Minibinder design against a DUF309 domain-containing protein from Hyphomicrobiales

Target sequence: MQPVHLVATVESEEFSWGEDLFNHGYYWEAHEAWEGLWQVADKGSDIRALLKGLILLCAAGVKIREGKRVAAKRHAGRAAALFRELIHRPDDAFEQALGLRSQALAGYAEAIAVAPPILQRADEGQPEPVFSFILGRELAGHEL

Starting binder, 64 residues: SRRRVEQRLKLTEQIIREGEKRVDLREQRRKYEALERRFAAGADAAELIAELRRLLREIYAATR

In silico complex, binder last:
């Protein structure tokens, strides 16, 4: 078997694709993109924990849309716990790729776990974002 | 790869289609169609992926 060319890093195109999908409310698709990276990430690594937390946020987003608040809280709480393990690092290795500090990500996940958003049922079939934050590095012209 | 670009084009079109229900995305649709034409003409996959990412950020800004 030829080796898999996918490398588990926040600099990979697949990671950024997951962020774009997440921001647009495509949680199932973001989940799949990040799960592909998670499967090849070294067990016990910080990147594996980050990816699992993001996958759990996608699951929380799906449950929020379904009005399943208990499941949404459980998924977001698990994500928050994983993100909290990352904030003890002296340099935030993921900050630039995430567009926010790991501590902020943990805080957002904790807030969702405490009080998941309640959706208005106005849009039919529209995958609407359910979270109040976005992921991803800033537009190139702004940071350069 | 061409397969990754094709997949991303399909999802970007879906995102535009859903967003058009709420806001005017005619410019973003025009940009999408130009990218689709460049893909069919064999343009570089990395360039198309980078441009699709910028387009998705435009769509986010327009629909938020």
């Amino acid at each position: 078997m030829q080796p898999v060319h996918l490398v588990a890093t926040v600099e990979s195109e697949e990671f950024s694709w997951g962020e774009d999908l997440f921001n647009h409310g495509y949680y199932w698709e973001a989940h799949e993109a990040w799960e592909g990276l998670w499967q090849v990430a070294d067990k016990g690594s910080d990147i594996r924990a980050l990816l699992k937390g993001l996958i759990l946020l996608c699951a929380a987003g799906v449950k929020i849309r379904e009005g399943k608040r208990v499941a949404a809280k459980r998924h977001a709480g698990r994500a928050a716990a994983l993100f909290r393990e990352l904030i003890h690092r002296p340099d935030d290795a993921f900050e630039q790729a995430l567009g926010l500090r790991s501590q902020a990500l943990a805080g957002y996940a904790e807030a969702i776990a405490v009080a998941p958003p309640i959706l208005q049922r106005a849009d039919e079939g529209q995958p609407e974002p359910v979270f109040s934050f976005i992921l991803g590095r800033e537009l190139a012209g702004h940071e350069l | 790869s061409r397969r990754r670009v094709e997949q991303r084009l399909k999802l970007t079109e879906q995102i535009i289609r859903e967003g058009e229900k709420r806001v005017d995305l005619r410019e973003q649709r025009r940009k999408y169609e130009a990218l689709e034409r460049r893909f069919a003409a064999g343009a570089d996959a990395a360039e198309l992926i980078a441009e699709l990412r910028r387009l998705l950020r435009e769509i986010y800004a327009a629909t938020r």

The target site comprised a helical stretch from Glu13 to His24, mixing acidic side chains with Trp17 and Leu21, and loops bearing Tyr26, Gln126 and Ser132 to Leu139. The binder faced it with helices 1 and 3. All structures and binding outcomes here were computed, not measured. Each mutant was compared with the baseline, the best design up to that point.

1. The change p.Leu11Gln replaced a helix 1 leucine that lay against target Trp17 and Leu21. As modeled, it appeared to impair binding severely. No reliable binding pose emerged, probably because a polar amide suited this hydrophobic patch poorly.

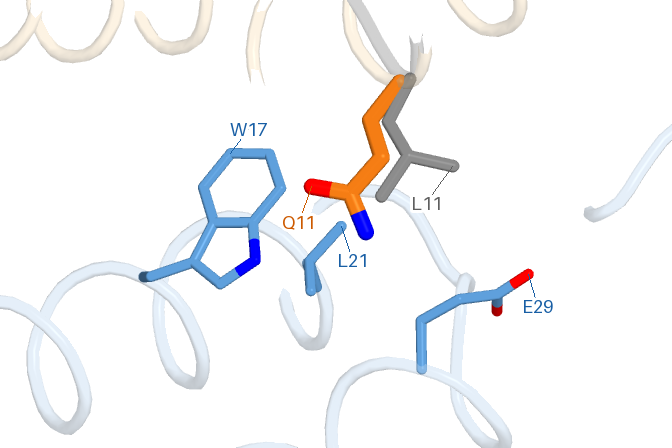
Binder p.Leu11Gln laid onto the earlier pose, with the old side chain gray, the new one orange, and target Trp17, Leu21 and Glu29 blue. Each close-up shows one of several predicted models, with close polar atoms joined by dashes; some don't hold up in repeat predictions, and the text doesn't count them.

2. In helix 3, p.Arg53Asp replaced an arginine hydrogen-bonded to target Ser16. The predicted effect was strongly unfavorable for binding. The mutant could not be placed with confidence; nearby target carboxylates such as Asp20 may have repelled the aspartate.

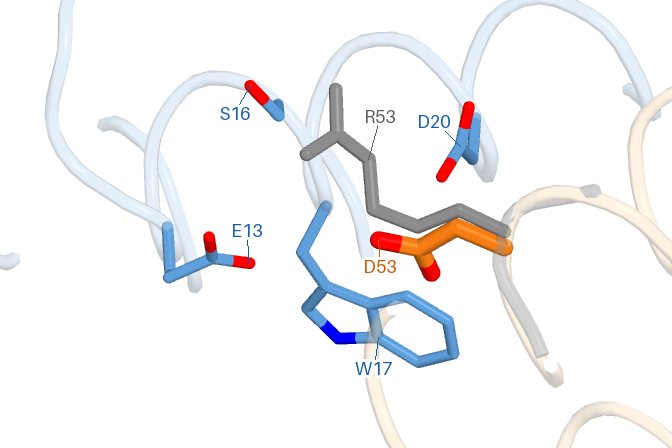
Binder p.Arg53Asp laid onto the earlier pose, with target Glu13, Ser16, Trp17 and Asp20.

3. In helix 1, p.Arg22Lys altered a residue that only grazed target Asp123 and Gln126. The mutant was predicted to bind about as well as the baseline and was not kept. Lys22 formed a salt bridge with target Glu128, perhaps too peripheral to matter.

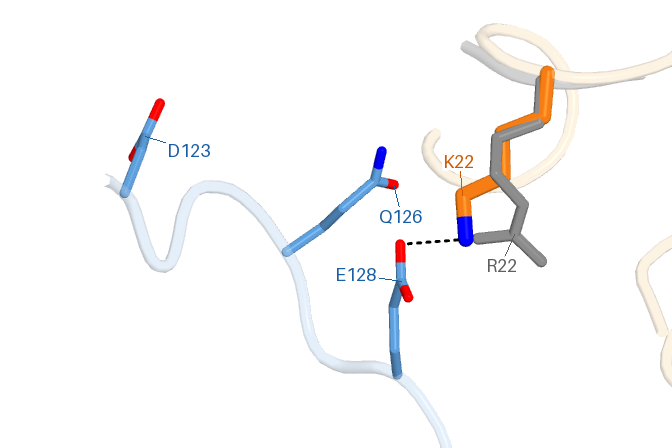
Binder p.Arg22Lys with target Asp123, Gln126 and Glu128.

4. The change p.Ala61Arg lengthened a helix 3 residue that had no consistent target contact. In the model it appeared to enhance binding, and this mutant became the baseline. Arg61 also lacked a stable partner, so direct contacts did not explain the gain, though attraction to the acidic site may have contributed.

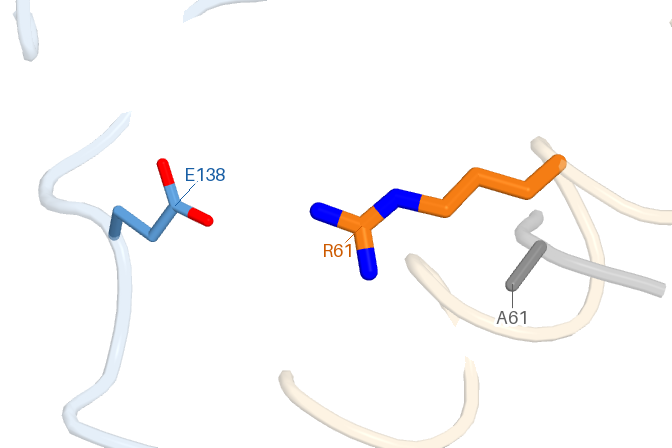
Binder p.Ala61Arg with target Glu138.

5. On the Arg61 baseline, p.Leu11Gln replaced a leucine now touching target Trp17, Leu21 and Tyr26. The computed effect on binding was highly unfavorable. Again no dependable pose was found, suggesting that this cluster needed a nonpolar partner.

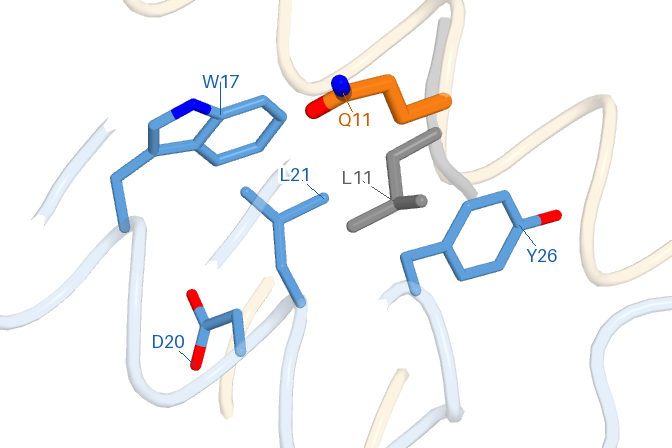
Binder p.Leu11Gln laid onto the earlier pose, with target Trp17, Asp20, Leu21 and Tyr26.

6. Early in helix 1, p.Arg4Lys replaced an arginine that rested against target Glu13 and formed salt bridges with Glu13 and Glu14. Set against the baseline, the mutant was a weaker predicted binder. Lys4 bridged only to Glu13, and the pose shifted. Among the rearrangements, binder Arg8 traded target Ser16 and Asp20 for Glu14, and binder Gln7 left target Trp17. Arginine's broader charged group may have held the helix in place better.

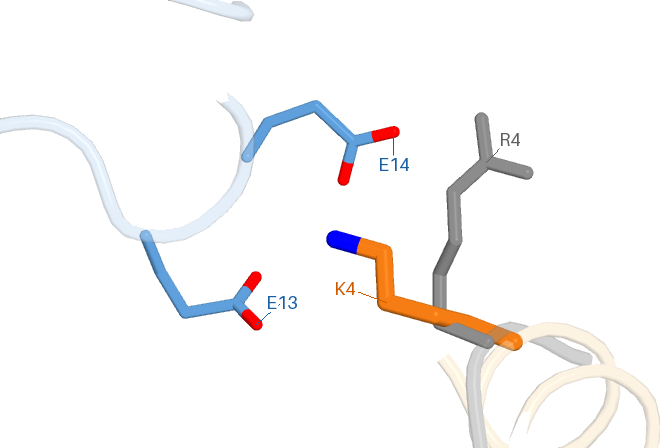
Binder p.Arg4Lys, the old binder laid onto the new pose, with target Glu13 and Glu14.

7. In helix 1, p.Arg8Gly replaced an arginine that lay on target Trp17, hydrogen-bonded to Ser16 and paired with Asp20. Modeling suggested that it greatly impaired binding. No convincing pose remained, plausibly because glycine offered none of these side-chain contacts and loosened the helix.

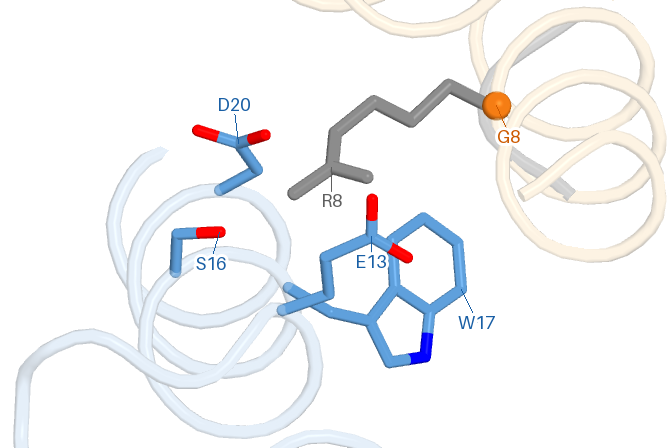
Binder p.Arg8Gly laid onto the earlier pose, with target Glu13, Ser16, Trp17 and Asp20.

8. In helix 3, p.Tyr60Phe altered a ring resting against target Pro129 and Ile134. The predicted effect was very unfavorable for binding. Phe60 touched target Asn23, His24 and Ile134, while binder Arg57 lost its hydrogen bond to the target Leu135 backbone. A polar group on the ring may have mattered, but the contacts did not explain so large a drop.

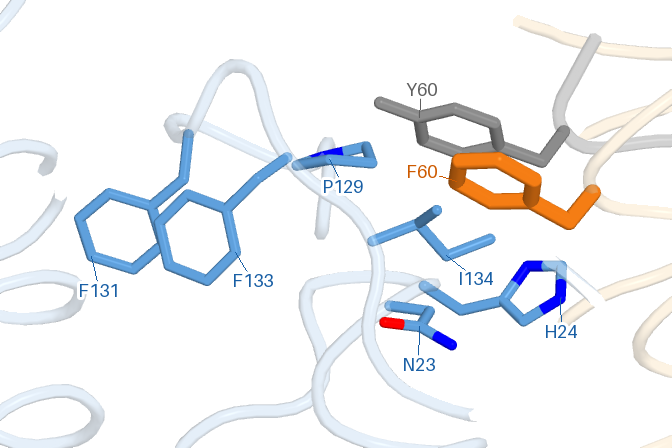
Binder p.Tyr60Phe with target Asn23, His24, Pro129 and Ile134.

9. The change p.Arg8Lys put a different positive side chain at the position contacting target Ser16, Trp17 and Asp20. This mutant was computed to bind far more weakly than the baseline. Lys8 retained only the Trp17 contact, suggesting that charge alone could not replace the polar bonds.

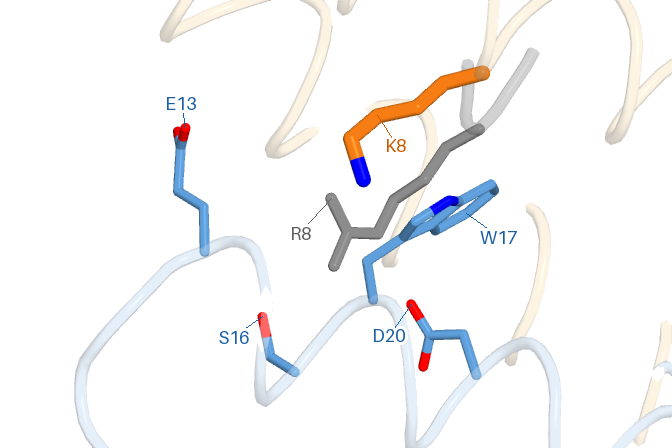
Binder p.Arg8Lys with target Glu13, Ser16, Trp17 and Asp20.

10. The change p.Tyr60Trp enlarged the ring that touched target Pro129 and Ile134. As modeled, it appeared to improve binding, and it joined Arg61 in the baseline. Trp60 contacted target Asn23, His24, Ser132, Phe133 and Ile134, and hydrogen-bonded to the Asn23 backbone. Binder Arg57 gained contact with target Ile134 and a salt bridge to Glu138. The indole probably spanned the gap between the target's helix and loop better, with its NH supplying the hydrogen bond.

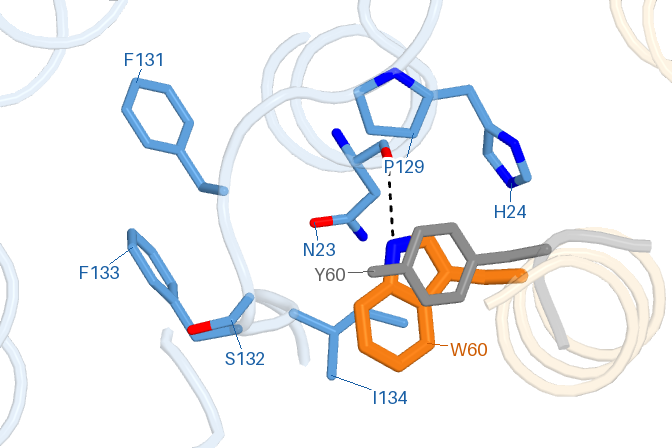
Binder p.Tyr60Trp with target Asn23, His24, Ser132, Phe133 and Ile134.

11. In helix 3, p.Ile59Pro replaced an isoleucine lying against target His24. Its modeled effect on binding was strongly unfavorable. Pro59 made no lasting target contact, and the pose moved. Binder Ile49 and Leu56 picked up contacts, but Arg4, Gln7 and Arg8 lost contacts with target Glu13, Trp17 and Asp20, respectively. Proline, lacking a backbone NH, likely distorted the helix.

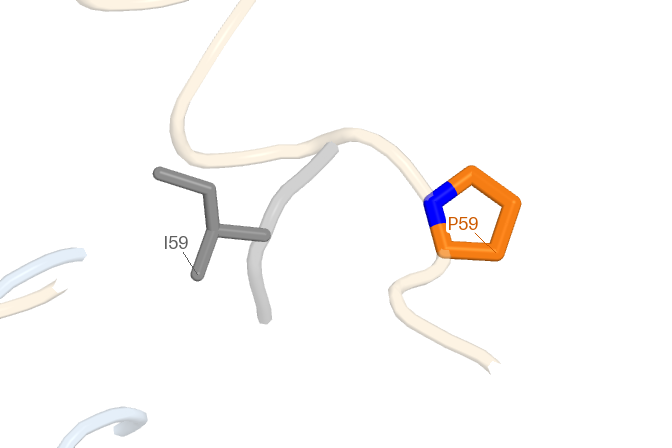
Binder p.Ile59Pro, the old binder laid onto the new pose.

12. In helix 3, p.Arg57Tyr replaced an arginine that touched target Ile134, hydrogen-bonded to the Leu135 and Gly136 backbones, and paired with Glu138. The mutant was a roughly equivalent predicted binder, so the baseline stood. Tyr57 lay against target Ile134 and Leu139, while binder Trp60 lost its hydrogen bond to target Asn23 and its contacts with His24 and Ser132. New hydrophobic contact may have offset these losses.

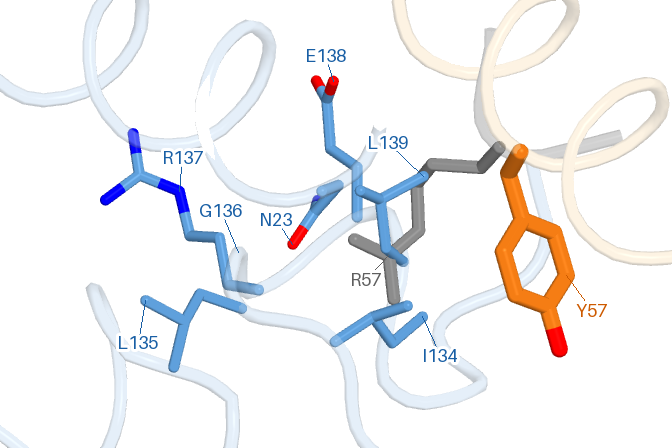
Binder p.Arg57Tyr with target Asn23 and Ile134 through Leu139.

13. The change p.Arg53Tyr replaced an arginine that now touched target Ser16 and Asp20 and formed salt bridges with Glu19 and Asp20. In the model it appeared to impair binding sharply. No trustworthy pose resulted. Together with the aspartate mutant, this suggested that the acidic pair called for a positive partner.

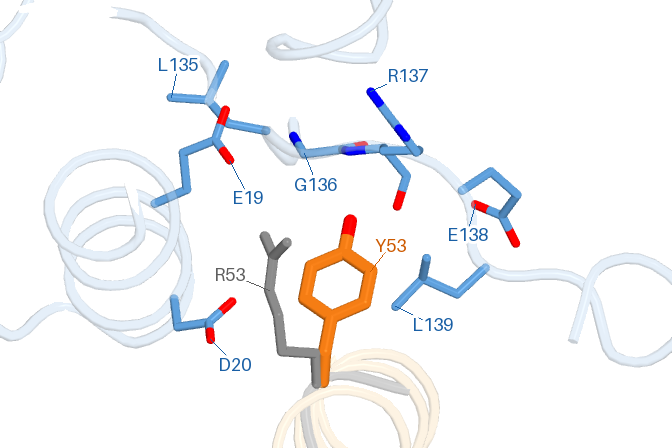
Binder p.Arg53Tyr laid onto the earlier pose, with target Glu19, Asp20 and Leu135 through Leu139.

14. In helix 3, p.Leu56Val replaced a leucine that sat against target Asp20 and His24, its backbone hydrogen-bonded to His24. The predicted effect was highly unfavorable for binding. Val56 kept that bond and the Asp20 contact but no longer pressed on His24. The pose shifted, adding some contacts while breaking those of binder Gln7, Arg8 and Gln14 described for helix 1 here: packing with target Trp17, a salt bridge to Asp20 and a hydrogen bond to Tyr26, respectively. Valine was probably too short, and its branching less suited to a helix.

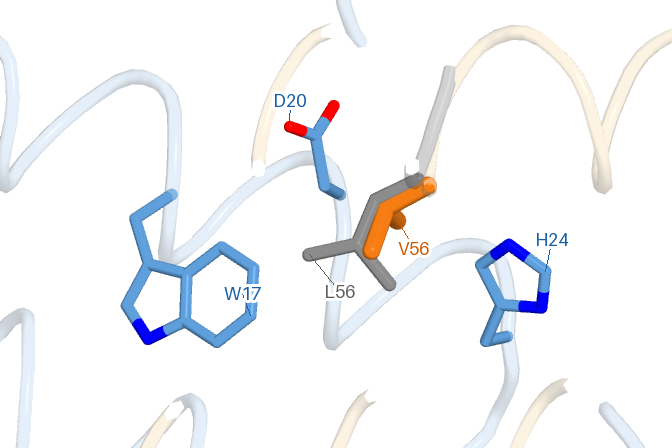
Binder p.Leu56Val, the old binder laid onto the new pose, with target Trp17, Asp20 and His24.

15. The change p.Arg8Val replaced an arginine that, in this baseline, lay on target Trp17 and paired with Glu13 and Asp20. The mutant was expected to bind much more weakly than the baseline. Val8 touched only Trp17, and binder Arg57 exchanged its bonds to target Leu135 and Glu138 for one to the Arg137 backbone. As with lysine, contact with Trp17 alone seemed insufficient.

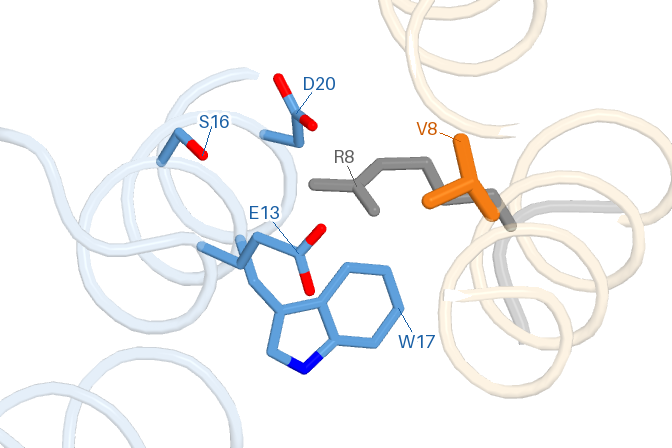
Binder p.Arg8Val with target Glu13, Ser16, Trp17 and Asp20.

16. The change p.Arg8Tyr placed a phenol at the same position, where arginine engaged target Glu13, Trp17 and Asp20. As modeled, it appeared to enhance binding, and it entered the baseline. Tyr8 lay against Trp17 and Asp20 and hydrogen-bonded to Asp20, while binder Trp60 lost contact with target Ser132. Reaching both Trp17 and Asp20, which glycine, lysine and valine had not done, apparently mattered more than charge.

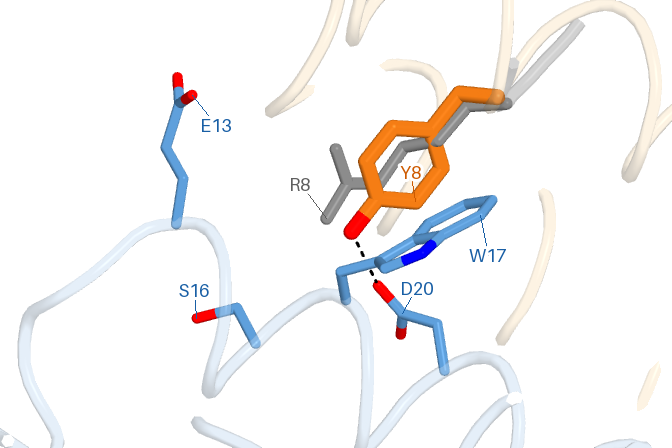
Binder p.Arg8Tyr with target Glu13, Ser16, Trp17 and Asp20.

The best design overall was p.Arg8Tyr + p.Tyr60Trp + p.Ala61Arg. It was predicted to bind far better than the starting binder, with a confidently modeled interface in which Arg61 now formed a salt bridge with target Glu138.

Final binder: SRRRVEQYLKLTEQIIREGEKRVDLREQRRKYEALERRFAAGADAAELIAELRRLLREIWRATR

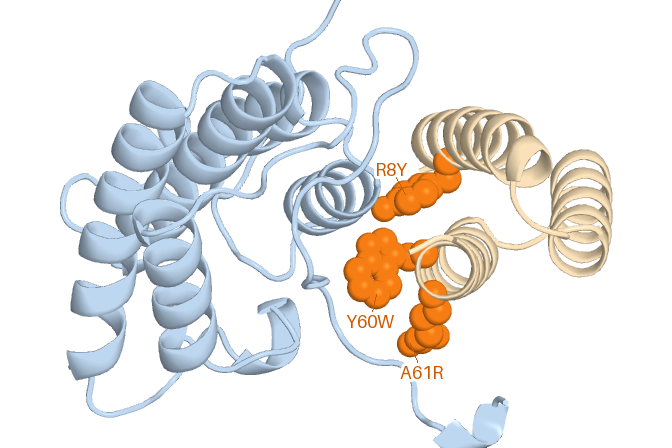
The final complex, with the target pale blue, the binder pale orange and the side chains differing from the start as orange spheres.

On binder helix 1, the predictions favored a nonpolar Leu11 against target Trp17, Leu21 and Tyr26, and arginine over lysine at position 4, beside target Glu13 and Glu14. Position 8 did best with a side chain that both covered target Trp17 and bonded to Asp20, tyrosine above arginine.

On helix 3, they favored a positive Arg53 facing target Glu19 and Asp20, hydrophobic Leu56 and Ile59 around target His24, and a large, hydrogen-bonding Trp60 between target Asn23 and Ile134. Arginine was preferred to alanine at position 61, while position 57 tolerated tyrosine, as position 22 on helix 1 did lysine. The predictions argued against a polar residue at binder position 11, side chains that missed target Asp20 at 8, loss of positive charge at 53, valine at 56, proline at 59 and phenylalanine at 60.